# Side-chain swaps in a minibinder against CheD

The target is the probable chemoreceptor glutamine deamidase CheD from Haloferacales.

Target sequence: MTSADVDSPSNRSGCGYDGGSPNDVPRRKVGLSDAAVATDGSALVTSGLGSCLGVAVHHPSAGAGGLLHAMLPEASDHPGVDQKFVVQGVEALLAALADEGAPPDGLRAKLAGASEMIEFDRGPSAPSVGRRNVEAAERVLAANDVPVVAADTGGHRGRSLRFDTADGRLRVAYAGGDTRVL

Starting binder: SKEDLKKLIKLFKKNNVPIPQQVIDAYEKGEDFEGEKEIVDFLEKSNLKSIDALEIFVSFIFSKNQ

Predicted complex (target, then binder):
């Protein structure tokens, strides 16, 4: 009910979360272990956030934003592209934003995902992948002086995201159909 | 798919990792899960020796199919 406008506008976008913004802006899909930057007001969308973390970064003054869908907290012995990892992926995303004229000064980050949908017996000192992903994001963003201004992490539900790079809103859709805007 | 769940169950057993009840329940209900090639390739390359790989796979599948 509340996921749709009360009197659905004539725009029939978005039965799903992928429903249209009022402006019908272009959308770019960010897949697993991937990232994208937009400077043209495009929306960045991703799905399948279980233990993976979505990191959305916005520069309001430059009108630029980026979205990362990372699987693991940090590269160590694991091979993979930077975007597979929160630390390396965030650093690459910040560098890409700076190259597009959106330097770290003025950036704001939002986090979503990192659910703990499956209970594994890891012991008390071995946190879940989701928890470690959040901790890694907080660390690398703090090291780059980028504040985390909103977060929707943990819990037991999967998430899909739409990041509107024009205004910095991060729309979260959950399994079950409810939504939240960060 | 049910076939993807069978593969998942076999991988848990092969690696002597307890199968989470959520996976067992999905299999018994005959739920249809669509595997993503990228995550399946990740699991095969990880050889399921990491509980992290199992967590990523299962939570991804459940997040996409709910």
């Amino acid at each position: 009910m509340t996921s749709a406008d009360v009197d659905s506008p004539s725009n029939r976008s978005g039965c799903g979360y992928d429903g249209g913004s009022p402006n019908d802006v272009p959308r770019r899909k960010v897949g697993l272990s991937d990232a994208a930057v937009a400077t043209d007001g495009s929306a960045l969308v991703t799905s399948g956030l279980g233990s993976c973390l979505g990191v959305a970064v916005h520069h309001p003054s430059a009108g630029a934003g980026g979205l990362l869908h990372a699987m693991l907290p940090e590269a160590s012995d694991h091979p993979g592209v930077d975007q597979k990892f929160v630390v390396q992926g965030v650093e690459a995303l910040l560098a890409a934003l700076a190259d597009e004229g959106a330097p770290p000064d003025g950036l704001r980050a939002k986090l979503a995902g990192a659910s703990e949908m499956i209970e594994f017996d890891r012991g008390p000192s071995a946190p879940s992948v989701g928890r470690r992903n959040v901790e890694a994001a907080e660390r690398v963003l703090a090291a780059n002086d980028v504040p985390v201004v909103a977060a929707d992490t943990g819990g037991h539900r999967g998430r899909s995201l739409r990041f509107d790079t024009a205004d910095g809103r991060l729309r979260v859709a959950y399994a079950g159909g409810d939504t939240r805007v960060l | 798919s049910k076939e993807d769940l069978k593969k998942l169950i076999k991988l848990f057993k092969k690696n002597n990792v307890p199968i989470p009840q959520q996976v067992i329940d999905a299999y018994e209900k005959g739920e249809d899960f669509e595997g993503e090639k990228e995550i399946v390739d990740f699991l095969e390359k990880s050889n399921l020796k990491s509980i992290d790989a199992l967590e990523i796979f299962v939570s991804f599948i459940f997040s996409k199919n709910q």

Nothing was tested at the bench; all structures and effects on binding are model predictions.

1. The first swap is I to A at position 56, in binder helix 4, where isoleucine rests against target L72 and V129. All told, the variant is predicted to bind more strongly, and it becomes the current lead. The binder shifts: A56 meets target M71 and binder E55 hydrogen-bonds to the target F120 backbone, while binder I39 and F42 lose contacts. The smaller side chain probably lets the helix settle differently.

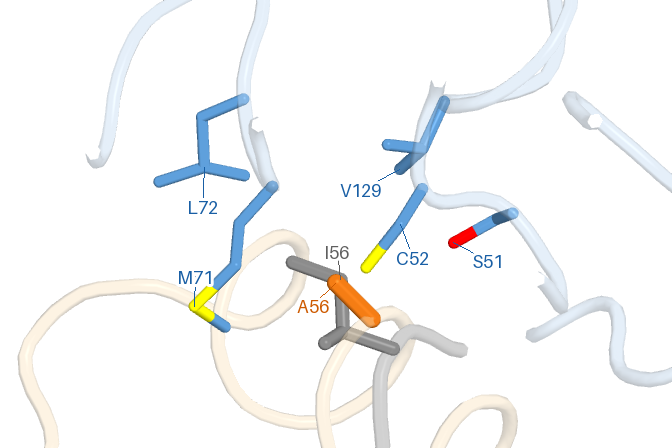
I to A at position 56 with target M71, L72 and V129; the old side chain is gray, the new one orange and the target blue. Dashes in these pictures mark polar contacts in a single prediction; the description keeps to bonds found in a majority of the models.

2. This variant swaps S to Y at position 50, I to Q at 51, E to Y at 55 and Q to H at 66. S50 grazes target H78, I51 touches target F120, E55 pairs with target R122, and Q66 bonds to the target G158 backbone. Predicted binding is less tight than the current lead's. Y50 bonds to the target D77 backbone, but Y55 forfeits the salt bridge and Q51 and H66 make only faint contact, losses that plausibly outweigh the gain.

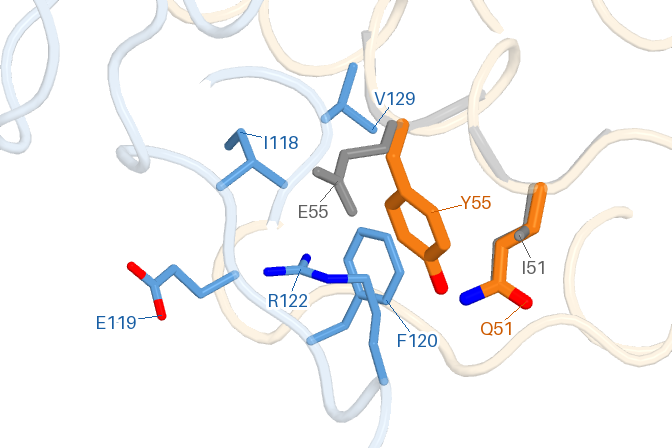
E to Y at 55 and I to Q at 51, with target I118, F120 and R122.

3. The swaps are Q to V at position 22, D to E at 52, V to M at 58 and F to Y at 60. Q22 bonds to the target M117 backbone, D52 pairs with target R122 and R132, V58 touches target I118, and F60 meets target L32, G48 and H69. The variant is expected to perform on par with the current lead, which stays. V22 loses contact and E52 drops the R122 bridge, while M58 reaches target F120 and Y60 keeps its partners, so the effects may offset.

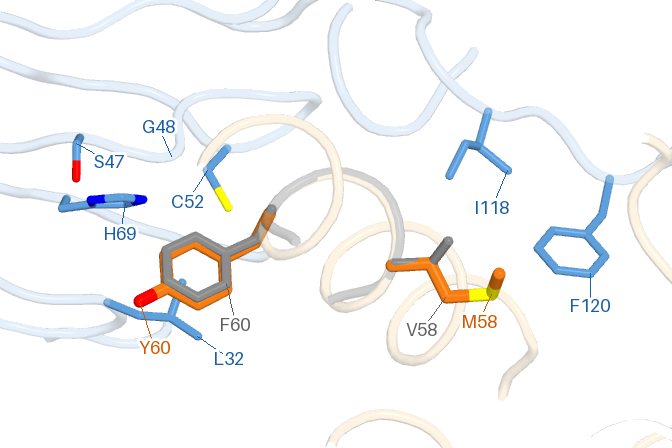
F to Y at 60 and V to M at 58, with target L32, H69 and F120.

4. Here the swaps are L to Q at position 48, A to I at 53, F to Y at 60 and S to E at 63. L48 has no lasting contact, A53 brushes target M71 and L72, F60 covers target L32, and S63 bonds to the target L49 and R159 backbones. Overall, modelled binding is weaker. The binder moves, and none of the new residues holds the target. Since Y60 kept its contacts in variant 3, crowding by I53 or E63 is a likelier cause.

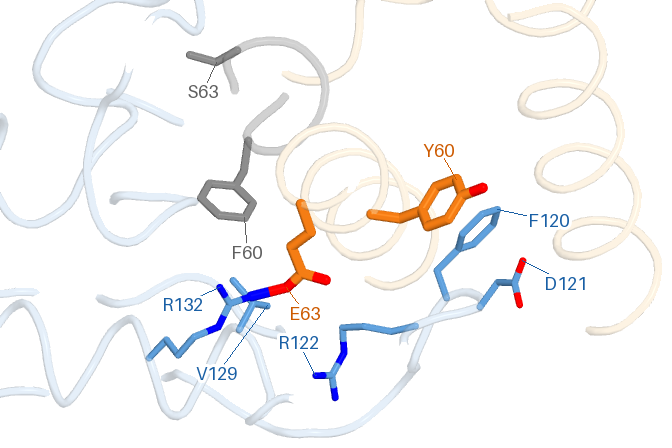
S to E at 63 and F to Y at 60, with the old binder overlaid on the new pose near target F120, R122 and R132.

5. This variant swaps F to H at position 60 and S to A at 63. Both old residues lie against target G48, with S63 also bonding to nearby target backbone. It is predicted to bind more tightly and becomes the current lead. H60 keeps target L32 and adds a hydrogen bond to the G48 backbone, while A63 fits against target G48 and L49. A polar ring and a small neighbor may suit this exposed backbone, though their effects are not separated.

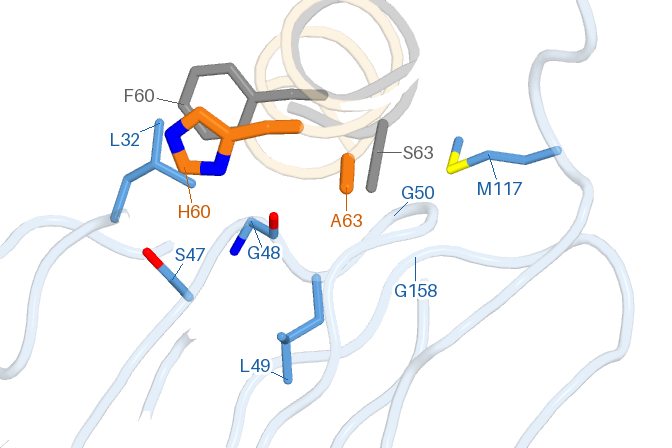
F to H at 60 and S to A at 63, with target L32, G48 and L49.

6. The swaps are L to I at position 8, P to K at 18, Q to E at 22 and A to E at 53. L8 makes no lasting contact, P18 grazes target F120, Q22 touches target M117 and I118, and A53 brushes target M71 and L72. Against the target, the variant is expected to perform better, and it becomes the current lead. Only E53 engages directly, forming a salt bridge with target K84, while L11, F12 and N15 of binder helix 1 settle onto target I118 and F120. Either change could underlie the gain.

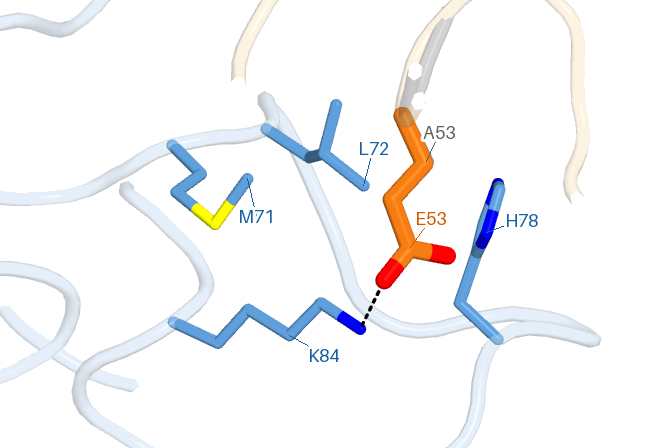
A to E at 53, with target M71, L72 and K84.

7. This variant swaps L to N at position 11, E to R at 53, E to R at 55 and Q to R at 66. L11 touches target F120, E53 and E55 pair with target K84 and R122, and Q66 bonds to target G158. All told, predicted binding is far weaker. N11 and R55 disengage, R66 moves to target M117, and R53 sits near the like-charged K84. Reversing charges opposite basic residues probably contributes.

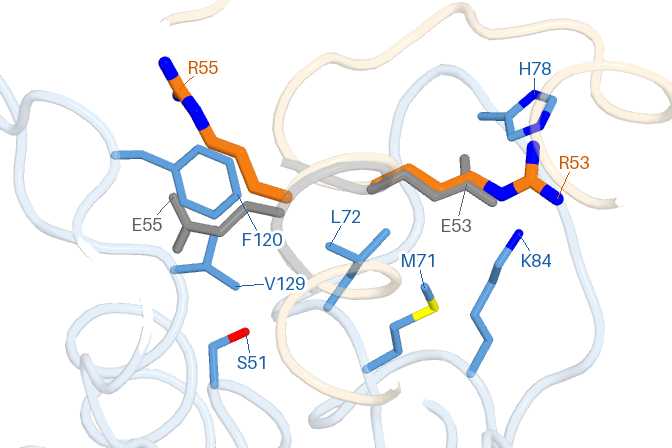
E to R at 53 and 55, with target K84 and F120.

8. The swaps are D to E at position 52, L to F at 54, F to M at 62 and K to H at 64. D52 bridges target R122 and R132, L54 touches target F120, F62 meets target I118, and K64 skims target S47 and G48. Modelled binding is much less tight than the current lead's. M62 keeps contact and H64 bonds to S47, but E52 loses R122, and F54 and binder helix 1 lose F120 contacts. E52 appeared in the neutral variant 3, so the loosening around F120 seems more suspect.

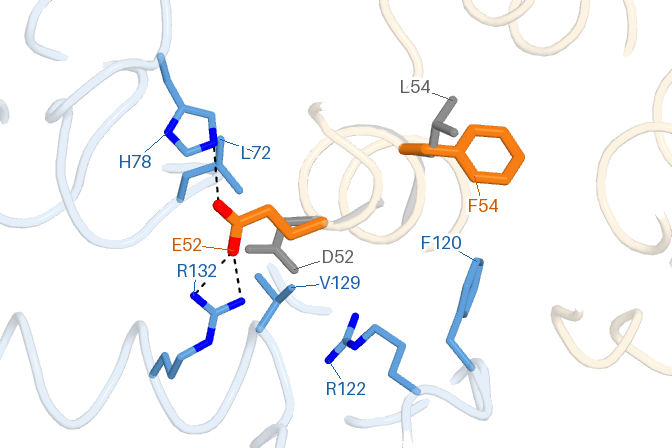
D to E at 52 and L to F at 54, with target F120, R122 and R132.

9. The single swap is D to L at position 32, a binder loop residue with no lasting target contact. The variant is expected to perform far worse than the current lead. The leucine also stays clear, yet binder helix 1 loses contacts with target I118, F120 and D121. An indirect effect on the binder's fold is possible, but local contacts offer no explanation.

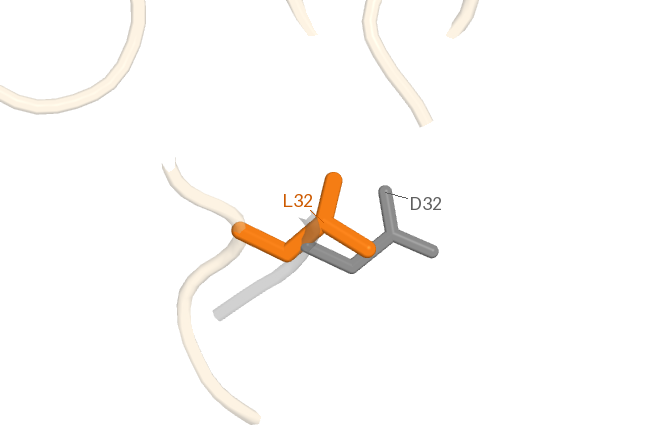
D to L at 32, with no target residue close enough to draw.

10. This variant swaps N to L at position 15 and I to K at 51. Both old residues touch target F120; N15 also shares a backbone hydrogen bond with target D121, and I51 meets target R122. Overall, predicted binding is weaker. L15 disengages and K51 only brushes its neighbors, probably leaving the F120 ring less well covered.

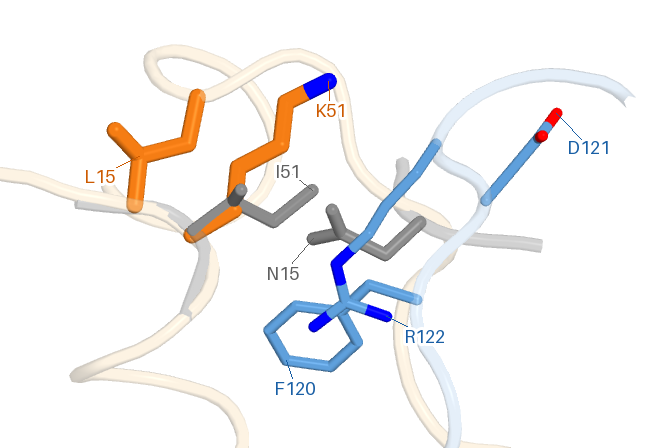
I to K at 51 and N to L at 15, with target F120, D121 and R122.

11. The swap is L to R at position 54, where leucine lies against target F120. The variant is computed to bind less tightly than the current lead. R54 hardly reaches the ring, and binder V58 loses target I118. A charged side chain appears to suit this nonpolar spot poorly.

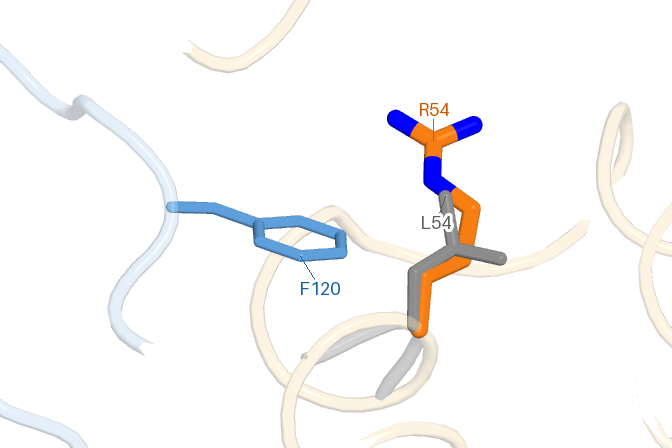
L to R at 54, with target F120.

12. The swaps are I to R at position 51 and K to L at 64. I51 touches target F120 and R122, while K64 skims target S47 and G48. Predicted performance falls far below the current lead's. L64 sits closer to its neighbors and R51 bonds to the target D121 backbone, but R51 also approaches the positive R122. Repulsion and lost helix 1 contacts may both contribute.

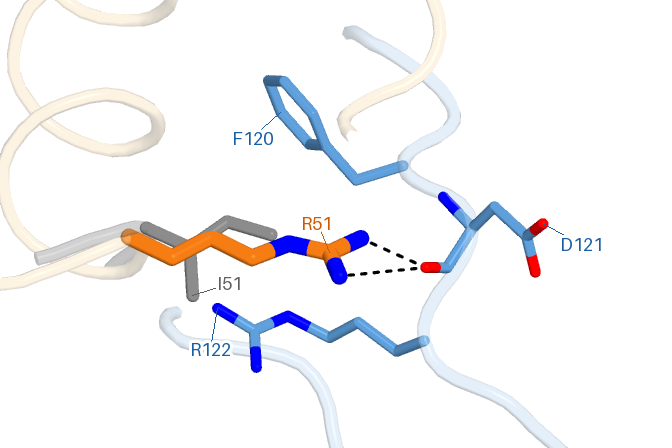
I to R at 51, with target F120, D121 and R122.

13. This variant swaps N to G at position 16 and D to L at 32. N16 hydrogen-bonds to target D121, while D32 lies off the interface. All told, modelled binding is far weaker. G16 scarcely meets D121, and binder helix 1 again loses contacts. The position 32 swap does comparable harm alone, so the glycine's cost is unclear.

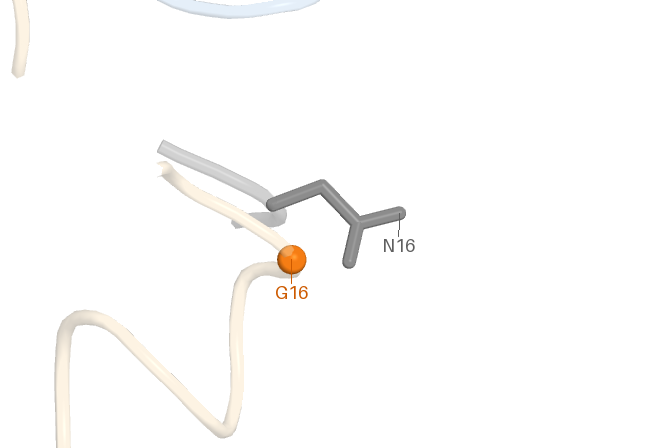
N to G at 16, with the old binder overlaid on the new pose and no target residue close enough to draw.

14. The swaps are E to D at position 55 and K to E at 64. E55 bonds to target R122 and the F120 backbone; K64 lightly contacts target S47 and G48. The variant is predicted to bind much less tightly. D55 and E64 bond to target S51 and S47 respectively, but D55 loses both of glutamate's polar links. Aspartate is probably too short, though the swap is not isolated.

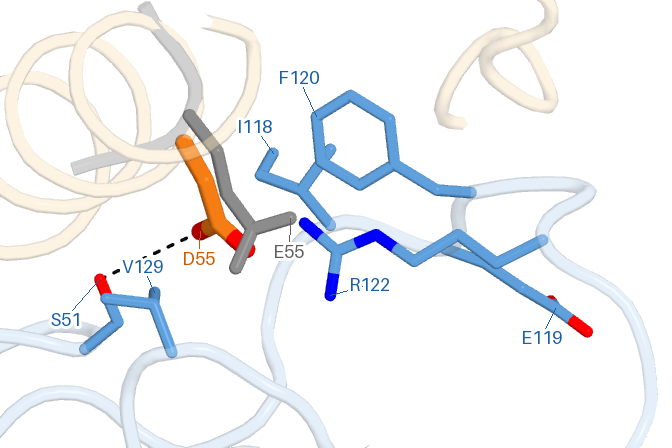
E to D at 55, with target S51, F120 and R122.

15. This variant swaps only K to L at position 64, where lysine skims target S47 and G48. It is expected to perform worse than the current lead. L64 contacts both more fully, while binder A63 loses target M117, so added contact need not help. The drop is smaller than in variant 12, suggesting that R51 carries its own cost.

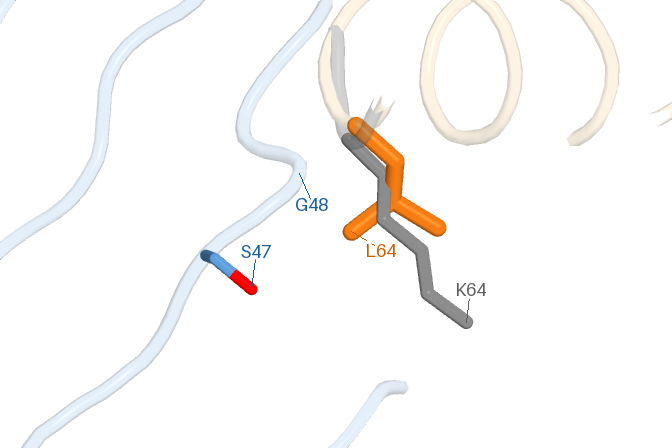
K to L at 64, with target S47 and G48.

16. The swap is G to D at position 35, in a binder loop away from the target. Overall, predicted binding is weaker. D35 makes no contact, but binder P20 and E22 engage the target I118–F120 stretch as helix 1 loses contacts there. The loop may need glycine's flexibility, which the contacts cannot establish.

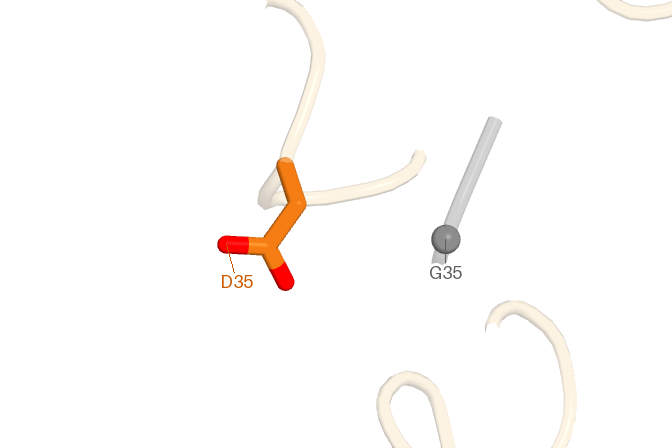
G to D at 35, with the old binder overlaid on the new pose and no target residue close enough to draw.

17. The swaps are S to N at position 50, V to L at 58, S to E at 59 and F to L at 62. S50 grazes target H78, V58 touches target I118 and F120, S59 bonds to target S51, and F62 meets I118. Computed binding is far less tight than the current lead's. N50 bonds to H78, E59 reaches the target M117 and I118 backbones, and L62 keeps I118, but L58 and binder helix 1 lose F120 contacts. Burying a larger, charged residue at 59 may add to the cost.

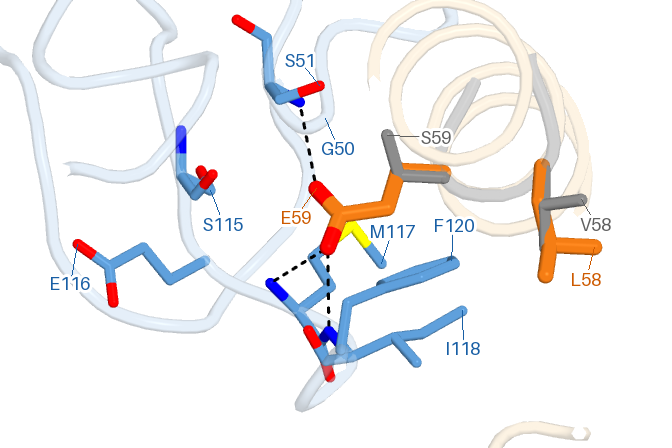
S to E at 59 and V to L at 58, with target S51, M117, I118 and F120.

18. This variant swaps D to Q at position 52 and K to N at 64. D52 pairs with target R122 and R132; K64 brushes target S47 and G48. It is expected to perform far worse than the current lead. N64 hydrogen-bonds to both its neighbors, but neutral Q52 loses the salt bridges and binder helix 1 loosens. The missing charge is a plausible cause.

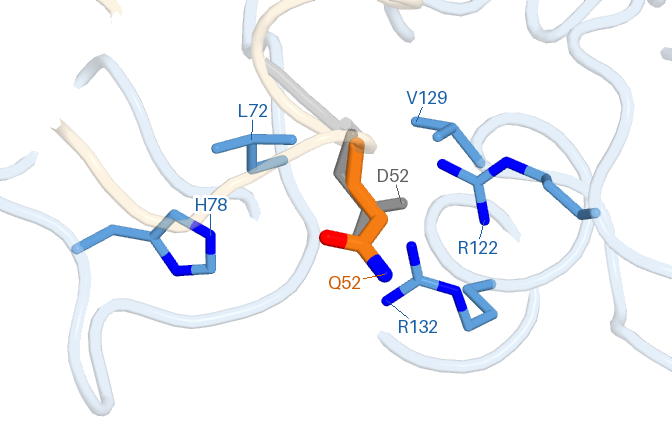
D to Q at 52, with target R122, V129 and R132.

The best design is variant 6, which also carries the swaps of variants 1 and 5 and is predicted to bind far better than the start.

Final binder: SKEDLKKIIKLFKKNNVKIPQEVIDAYEKGEDFEGEKEIVDFLEKSNLKSIDELEAFVSHIFAKNQ

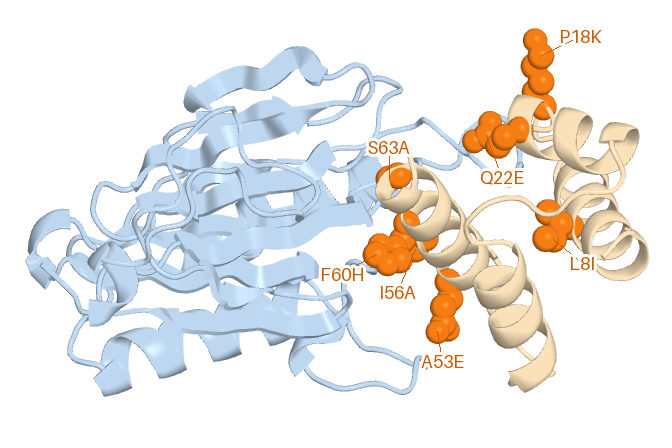
The final complex, with the target pale blue, the binder pale orange and side chains that differ from the start as orange spheres.

The predictions favor a binder that surrounds target I118 and F120 with nonpolar side chains: L11, F12, V17, I51, L54, V58 and F62, supported by N15 and N16 bonding to target D121. They favor acids opposite the target's basic residues, with D52 facing R122 and R132, E53 facing K84, and a full-length E55 reaching R122. Small residues fit binder positions 56, 59 and 63, and histidine at 60 can bond to the target G48 backbone. They disfavor positive charge at binder positions 51 and 53 to 55, and leucine at 64, although several of these preferences rest on combined swaps. Binder D32 and G35 are best retained despite lying off the interface, since replacing either loosens helix 1 in the models.